# Tuning a minibinder against a STAS domain

The surface this binder covers is mostly helical, with a few adjoining loops, and it mixes hydrophobic side chains with serines and charged residues. It belongs to a STAS domain-containing protein from Acuticoccus.

Target sequence: MSDLTVELETLDDVVVFICNGRVDSNTAKTLQSTVIGRIQEGADHVVMDLANTNYISSAGLRVILMAGKQIKSAGGRFVLCGMQPSVRDVFEVTGFLRLFEICHSREEAVSAAQ

Starting minibinder, 63 residues: MSEEERKKYIYDMALDALKEVVKEYEEEYGDDEFVKEFKELYEKAKKGNKEAVIEFLELFLNN

Predicted starting complex, target first:
């Protein structure tokens, strides 16, 4: 059984989503409701920290796309960070590396998102 | 699994994501010309056109 928890931290005007576990077809709804919900409530400077995420499905990729679109429409900043090799490979093959701002660490990402 | 098989699996994951975007746009907008553009890019992507995947994603993110 796969689990995902999404912790939220706010640092000044930057909302950080800390993703712990796998983003698969069963858990992508948790990611979507948490992340998209907070963006719809007004978060527009956002970091998604994937340091503790070792797998992402097509449903998870779709959530990241939705987040990117909504934040871009709001004129904000959306930064990803901490990608493990397995997740980074997915982003490389799918072309996501070219489309999103990506940092190595949460600290860099928060700075970039400010 | 070979590196080629893994890359194809990941590419198929991308295709699934694109397919779901098209499905949602069809539900919301019907057969609007806007939706047809996404459908055409998806069909090219299914045939292995990696540039069509990027073009699809850029179109989605900018609209």
């Amino acid at each position: 059984m796969s689990d995902l928890t999404v912790e939220l931290e706010t640092l000044d005007d930057v909302v950080v989503f800390i993703c712990n576990g796998r983003v698969d077809s069963n858990t992508a709804k948790t990611l979507q409701s948490t992340v998209i919900g907070r963006i719809q409530e007004g978060a527009d400077h956002v970091v998604m920290d994937l340091a503790n995420t070792n797998y992402i499905s097509s449903a998870g990729l779709r959530v990241i796309l939705m987040a990117g679109k909504q934040i871009k429409s709001a004129g904000g900043r959306f930064v990803l960070c901490g990608m493990q090799p397995s997740v980074r490979d997915v982003f490389e093959v799918t072309g996501f590396l070219r489309l999103f701002e990506i940092c190595h660490s949460r600290e860099e990402a928060v700075s970039a998102a400010q | 699994m070979s590196e080629e098989e893994r890359k194809k699996y990941i590419y198929d994951m991308a295709l699934d994501a694109l397919k779901e975007v098209v499905k949602e746009y069809e539900e919301e907008y019907g057969d609007d010309e806007f939706v047809k553009e996404f459908k055409e890019l998806y069909e090219k992507a299914k045939k292995g056109n990696k540039e069509a995947v990027i073009e699809f994603l850029e179109l989605f993110l900018n609209n």

Every structure and binding effect described here is computed rather than measured.

At the outset, the binder's helix 1 touches target Tyr55, Ser57, Arg62 and the stretch from Asp89 to Thr94. Its helix 3 lies over target Leu65, Lys69, Phe96 and Leu99. Each step mutates the current lead, the best design so far, and is judged against it. Mutations always refer to the binder.

## Step 1: L61E, N63E

With L61E and N63E, the modelled interface deteriorates sharply. Binder Leu61 rests against target Leu65, Gly68, Lys69, Leu99 and Phe100, and glutamate trades all of that for a salt bridge to target Lys72. Binder residue 63 keeps its backbone hydrogen bond to target Lys69, so lost hydrophobic packing is the likelier cause. The starting design remains the current lead.

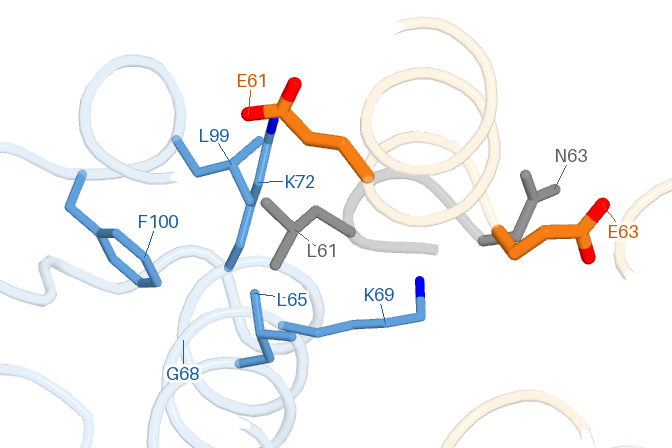
L61E and N63E near target Leu65, Lys69, Lys72 and Phe100, with old side chains gray, new ones orange and target residues blue. Dashes in these pictures mark polar contacts in a single prediction; a bond that most other predictions lack is treated as absent in the text.

## Step 2: I54E, E58K, F60Y

Combining I54E, E58K and F60Y improves the modelled interface, and this becomes the current lead. Where binder Ile54 touched target Gly95, Glu54 forms a salt bridge with target Arg98. Binder Lys58 still meets target Leu99, and the tyrosine keeps phenylalanine's packing against target Leu65 and Lys69, though not its backbone hydrogen bond. The new charge pair may help, but its effect is not isolated.

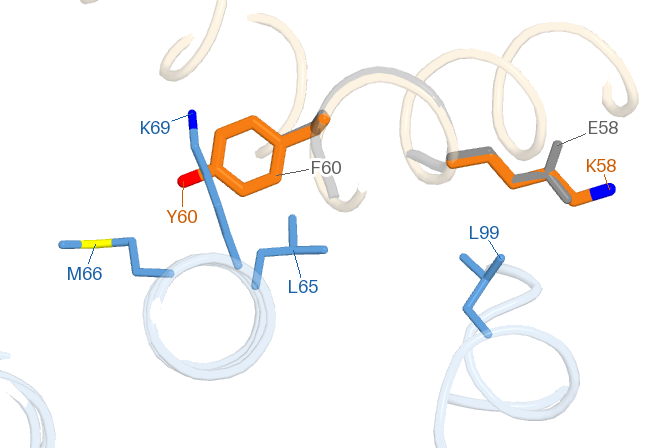
F60Y and E58K beside target Leu65, Met66, Lys69 and Leu99.

## Step 3: M13A, E24D, N63H

After M13A, E24D and N63H, the modelled interface deteriorates badly. Binder Met13 lies against target Ser57 and Ser58, whereas alanine only grazes the latter, and binder Tyr9 loses its hydrogen bond to target Tyr55. Binder Asp24 preserves the salt bridge to target Arg62, and His63 gains a backbone hydrogen bond to target Lys69. The visible losses cluster near position 13, though any of the mutations could contribute.

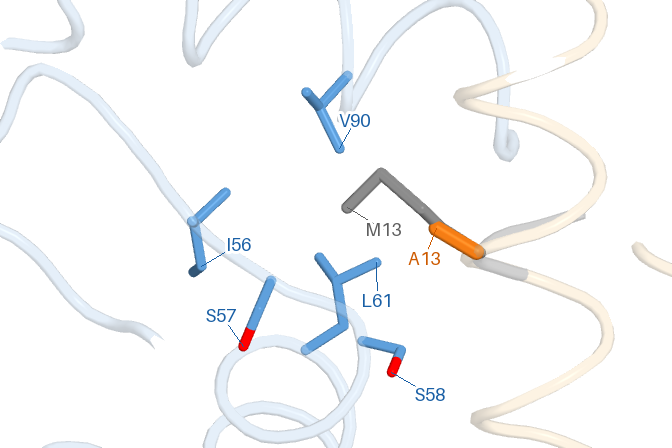
M13A with target Ser57, Ser58 and Val90.

## Step 4: R6K, M13S, E54L, L57V

R6K, M13S, E54L and L57V leave the modelled interface about level, so none is kept. The salt bridges to target Asp89 and Arg98 disappear, as does the methionine's packing. In possible compensation, binder Leu54 covers target Gly95 and Leu99, and helix 1 finds new contacts with target Val93 and Ser58. Binder Val57 retains leucine's partners. In this combination, at least, Met13 is replaceable.

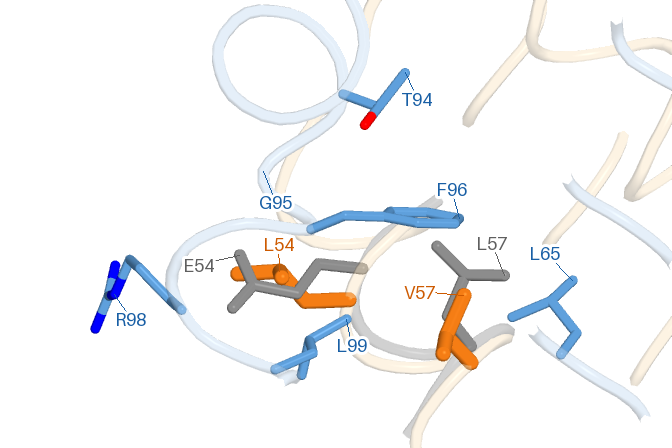
L57V and E54L among target Leu65, Gly95, Phe96, Arg98 and Leu99.

## Step 5: I10E, M13N, V21Q, Y25Q

Under I10E, M13N, V21Q and Y25Q, the modelled interface deteriorates steeply. Binder Ile10 spans target Asp89, Val90 and Val93; glutamate keeps only Val90 and may be repelled by the aspartate. Binder Asn13 makes only faint contact, and Gln25 drops tyrosine's hydrogen bond to target Lys69. A new hydrogen bond from binder Gln21 to target Arg62 apparently cannot repay these losses.

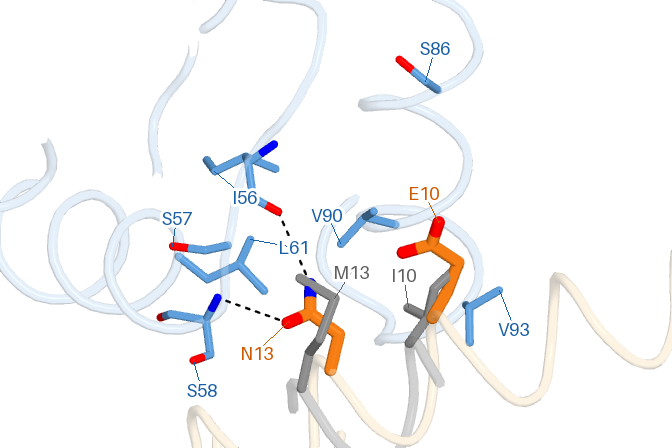
I10E and M13N facing target Ser57, Ser58, Val90 and Val93.

## Step 6: R6L, M13Q, L57R, Y60T

Next come R6L, M13Q, L57R and Y60T, and the modelled interface deteriorates severely. The variant cannot be placed reliably on the target, so its contacts are unknown. One suspect is L57R, which puts a charge where leucine sat among the target's hydrophobic Leu65, Phe96 and Leu99. The other mutations also replace interface side chains.

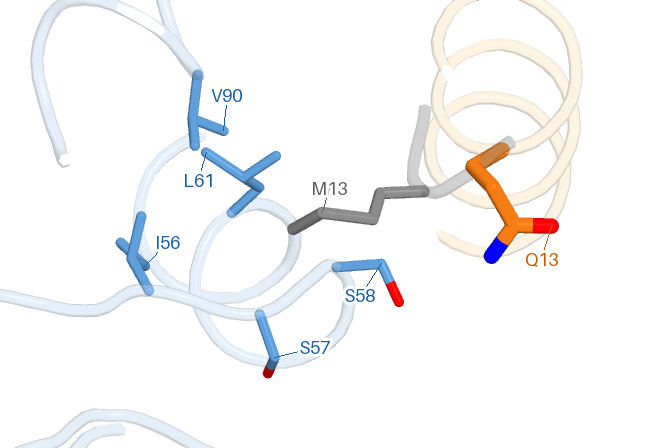
M13Q alongside target Ser57, Ser58 and Val90.

## Step 7: E3R, V21I

With E3R and V21I, the modelled interface improves, and both join the current lead. Binder Val21 hardly reaches target Arg62, but isoleucine, one carbon larger, settles against it. Arginine's long hydrocarbon stem can suit such a nonpolar neighbour. Binder Met13 also gains contact with the target's Leu61. Position 3 has no stable partner before or after, although its charge reversal could act at a distance.

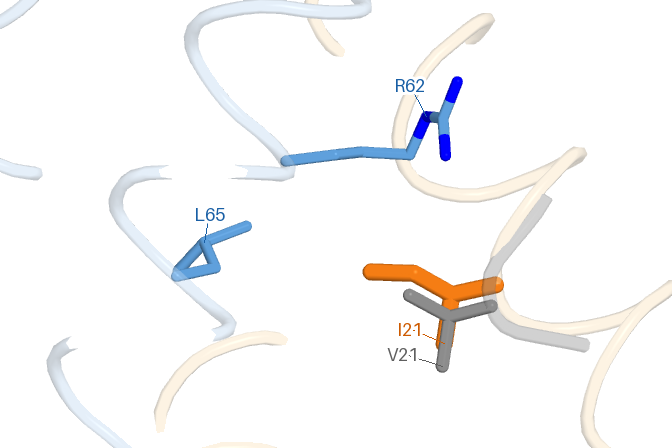
V21I next to target Arg62 and Leu65.

## Step 8: Y11H, K50R, L57V, N63Q

Y11H, K50R, L57V and N63Q together improve the modelled interface and are carried forward. Binder Val57 holds on to target Leu65, Phe96 and Leu99, while Gln63 leans on target Lys69, which the shorter asparagine only brushed. Binder His11 and Arg50 make no lasting contact.

Elsewhere, binder Arg3 now pairs with target Asp89, and binder Lys7 and Met13 reach target Val93 and Val90, respectively. Other contacts lapse, including binder Tyr25's hydrogen bond, and no single mutation can claim the gain.

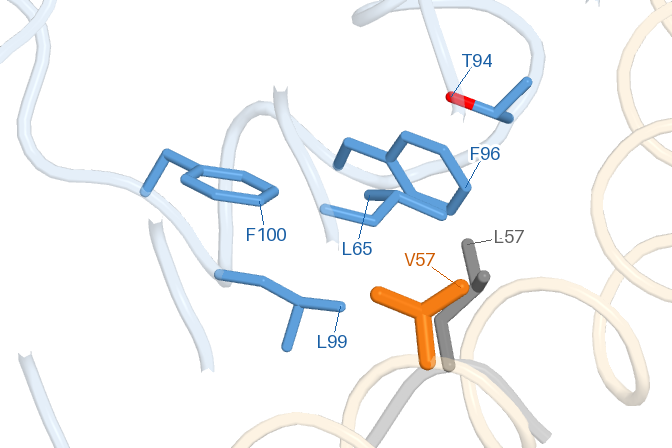
L57V amid target Leu65, Phe96 and Leu99.

## Step 9: I10M, E24L, Y60E, L61S

When I10M, E24L, Y60E and L61S go in, the modelled interface deteriorates greatly. The binder shifts position, and its Ser61 abandons leucine's contacts with target Gly68, Lys69 and Phe100. Binder Met10 keeps isoleucine's partners, while Leu24 exchanges a salt bridge for contact with target Met66. New bridges, from binder Glu60 to target Lys69 and binder Glu20 to target Arg62, seem a poor substitute for the lost packing.

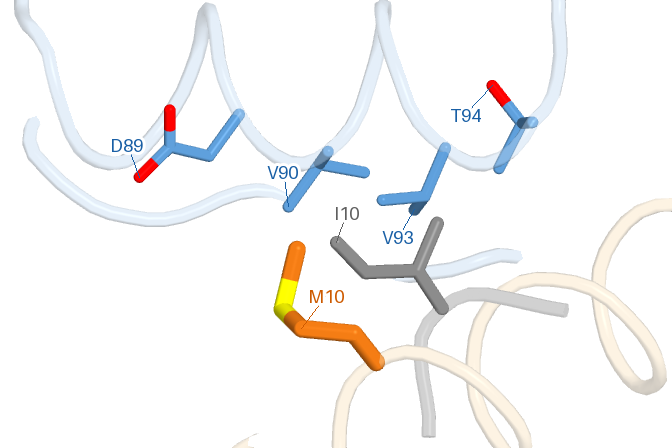
I10M with target Asp89, Val90, Val93 and Thr94.

## Step 10: M13H, E54T, Y60D

M13H, E54T and Y60D make the modelled interface deteriorate sharply. Binder Tyr60 lies across target Leu65, Met66 and Lys69, but the short aspartate offers only a salt bridge to that lysine. Binder His13 gives up target Ser58 and Val90 while hydrogen bonding to target Tyr55. Binder Thr54 swaps a salt bridge for a hydrogen bond to the backbone of target Thr94. Again, polar gains appear not to cover packing losses.

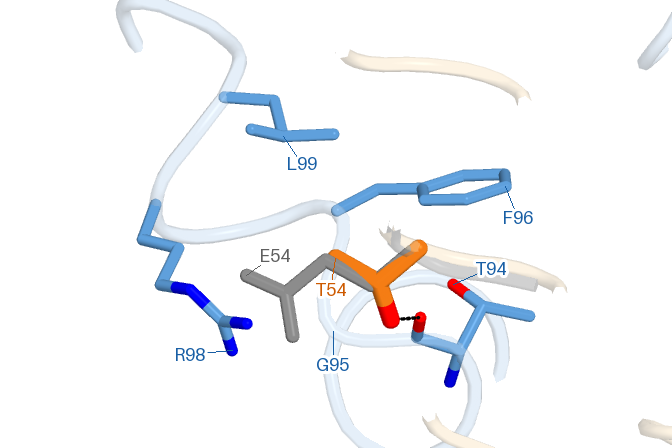
E54T near target Thr94, Gly95, Arg98 and Leu99.

## Step 11: R50S, Y60M

With R50S and Y60M, the modelled interface holds steady, and the current lead stays. Binder Met60 reaches target Leu65, Met66 and Lys69 just as tyrosine does, and position 50 still has no stable partner. This suggests that position 60 needs nonpolar bulk more than an aromatic ring.

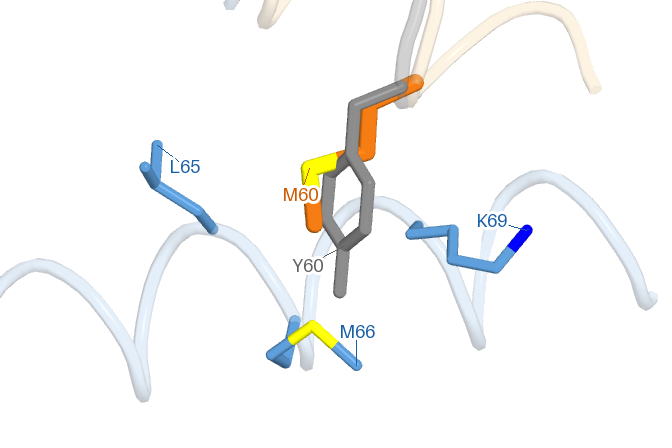
Y60M beside target Leu65, Met66 and Lys69.

## Step 12: R6Y, D16G, E54I

R6Y, D16G and E54I make little difference to the modelled interface and are not adopted. Binder Tyr6 hydrogen bonds to target Asp89 in place of arginine's salt bridge, and Ile54 keeps target Gly95 but loses Arg98 and Leu99. Binder position 16 only skims target Ser58 either way. Binder Arg3's bridge goes too, so these charge pairs look dispensable.

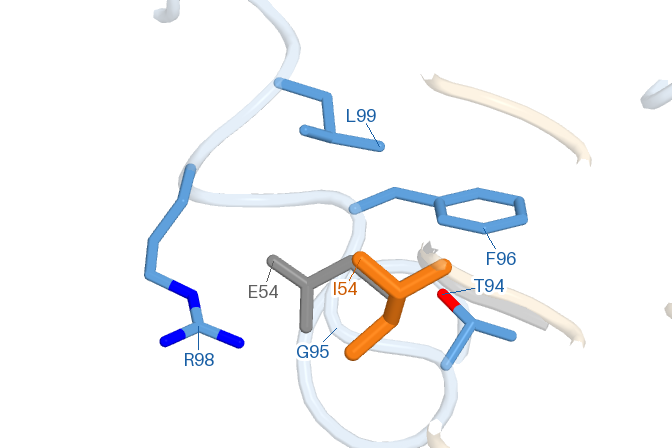
E54I alongside target Gly95, Arg98 and Leu99.

## Step 13: D16E, E54V

After D16E and E54V, the modelled interface is essentially unchanged, and the current lead stands. The binder's longer Glu16 makes fuller contact with target Ser58. Binder Val54 stays against target Gly95 and Leu99 without the bridge to target Arg98, another sign that this position needs no charge.

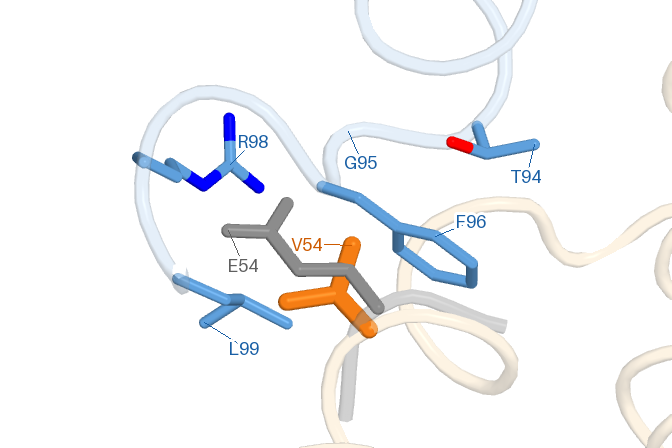
E54V facing target Gly95, Arg98 and Leu99.

## Step 14: E24Y, L61D

E24Y and L61D cause the modelled interface to deteriorate severely. No trustworthy binding arrangement emerges, leaving only the old contacts to reason from. Tyrosine cannot reproduce binder Glu24's salt bridge to target Arg62, and aspartate is probably a poor replacement for leucine beside target Gly68 and Phe100.

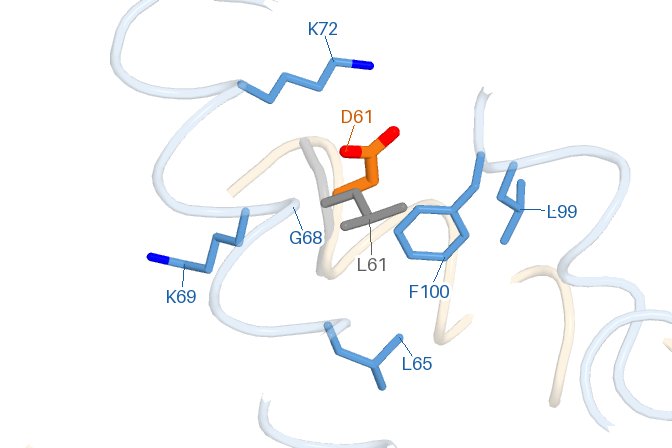
L61D, with the variant superimposed on the current lead's pose, near target Gly68, Lys69 and Phe100.

## Step 15: K7T, Y9M, I21D, Y25D

Given K7T, Y9M, I21D and Y25D, the modelled interface deteriorates heavily. Binder Asp21 replaces isoleucine's packing against target Arg62 with a salt bridge. Binder Thr7 still touches target Val93, but Met9 loses the hydrogen bond to target Tyr55, and Asp25 finds no partner. Several contacts with target Ser86 and Asp89 also vanish. Stripping water from the new aspartate at 21 may cost more than its bridge returns.

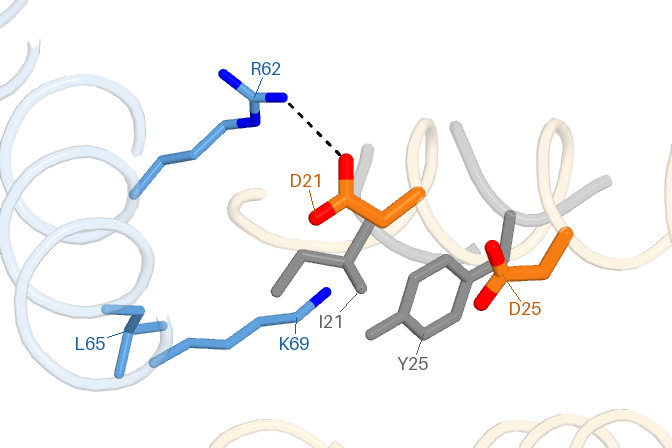
I21D and Y25D with target Arg62, Leu65 and Lys69.

## Step 16: A14V, A17L, L61I

With A14V, A17L and L61I, the modelled interface deteriorates. Both enlarged side chains gain contacts: binder Val14 meets target Thr94 and Phe96, and binder Leu17 touches target Leu61, Arg62, Leu65 and Phe96. Binder Ile61 keeps target Phe100 but trades target Gly68 and Lys69 for Lys72. Crowding or isoleucine's different branching might be responsible; the contacts give no clear explanation.

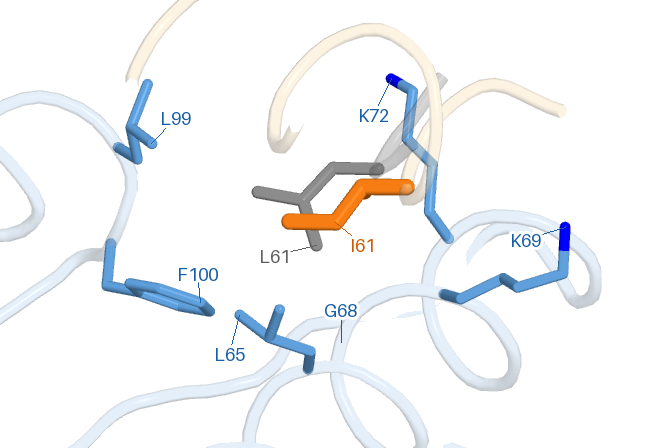
L61I among target Gly68, Lys69, Lys72 and Phe100.

## Step 17: D16E, E20Q, E54L, K58G

D16E, E20Q, E54L and K58G leave the modelled interface much as it was, and are set aside. Binder Glu16 gains packing against target Ser58, while binder Gln20 and Gly58 nearly lose touch with target Arg62 and Leu99, respectively. Binder Leu54 keeps glutamate's packing without its salt bridge. These contacts appear minor, or their changes cancel.

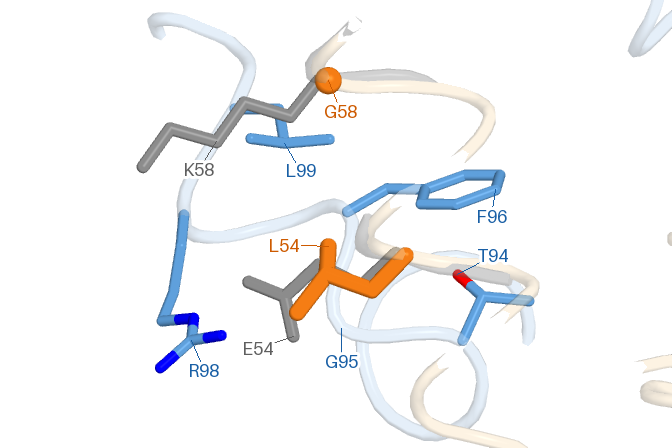
E54L and K58G near target Gly95, Arg98 and Leu99.

## The final design

The best design is the one from step 8, whose modelled interface is confidently predicted and greatly improved over the start. It carries E3R, Y11H, V21I, K50R, I54E, L57V, E58K, F60Y and N63Q.

Final sequence: MSREERKKYIHDMALDALKEIVKEYEEEYGDDEFVKEFKELYEKAKKGNREAVEEFVKLYLNQ

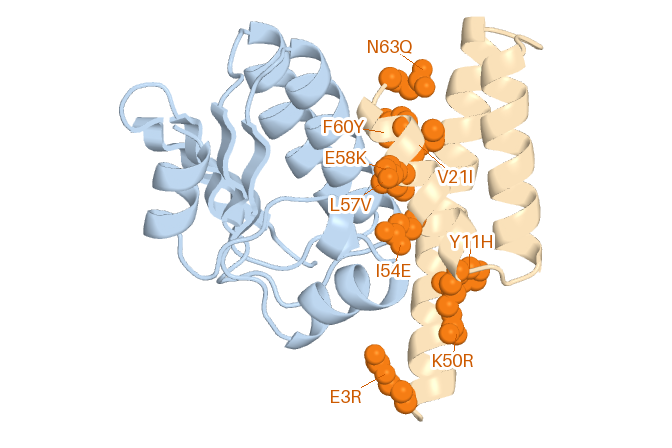
The whole final complex, with the target pale blue, the binder pale orange and side chains that differ from the start as orange spheres.

## What this target wants from a binder

Because mutations always come in groups here, preferences at single positions are inferences.

On helix 3, the predictions favor nonpolar side chains over target Leu65, Met66, Phe96, Leu99 and Phe100. That means valine or leucine at binder position 57, a bulky tyrosine, phenylalanine or methionine at 60, and leucine at 61, where every replacement, even isoleucine, accompanies a poorer modelled interface.

On helix 1, they favor isoleucine at 10 against target Val90 and Val93, and isoleucine at 21 with glutamate at 24 around target Arg62. Methionine is the safest choice at 13, although serine is tolerated in one combination, and alanine is the cautious choice at 14 and 17. Binder positions 6, 16, 50, 54 and 58 allow more variety.

The main thing to avoid is a charged or small polar side chain at binder position 10, 21, 57, 60 or 61. Several such variants form new salt bridges with target Arg62, Lys69 or Lys72, yet all are predicted to fare far worse than the designs that keep their hydrophobic packing.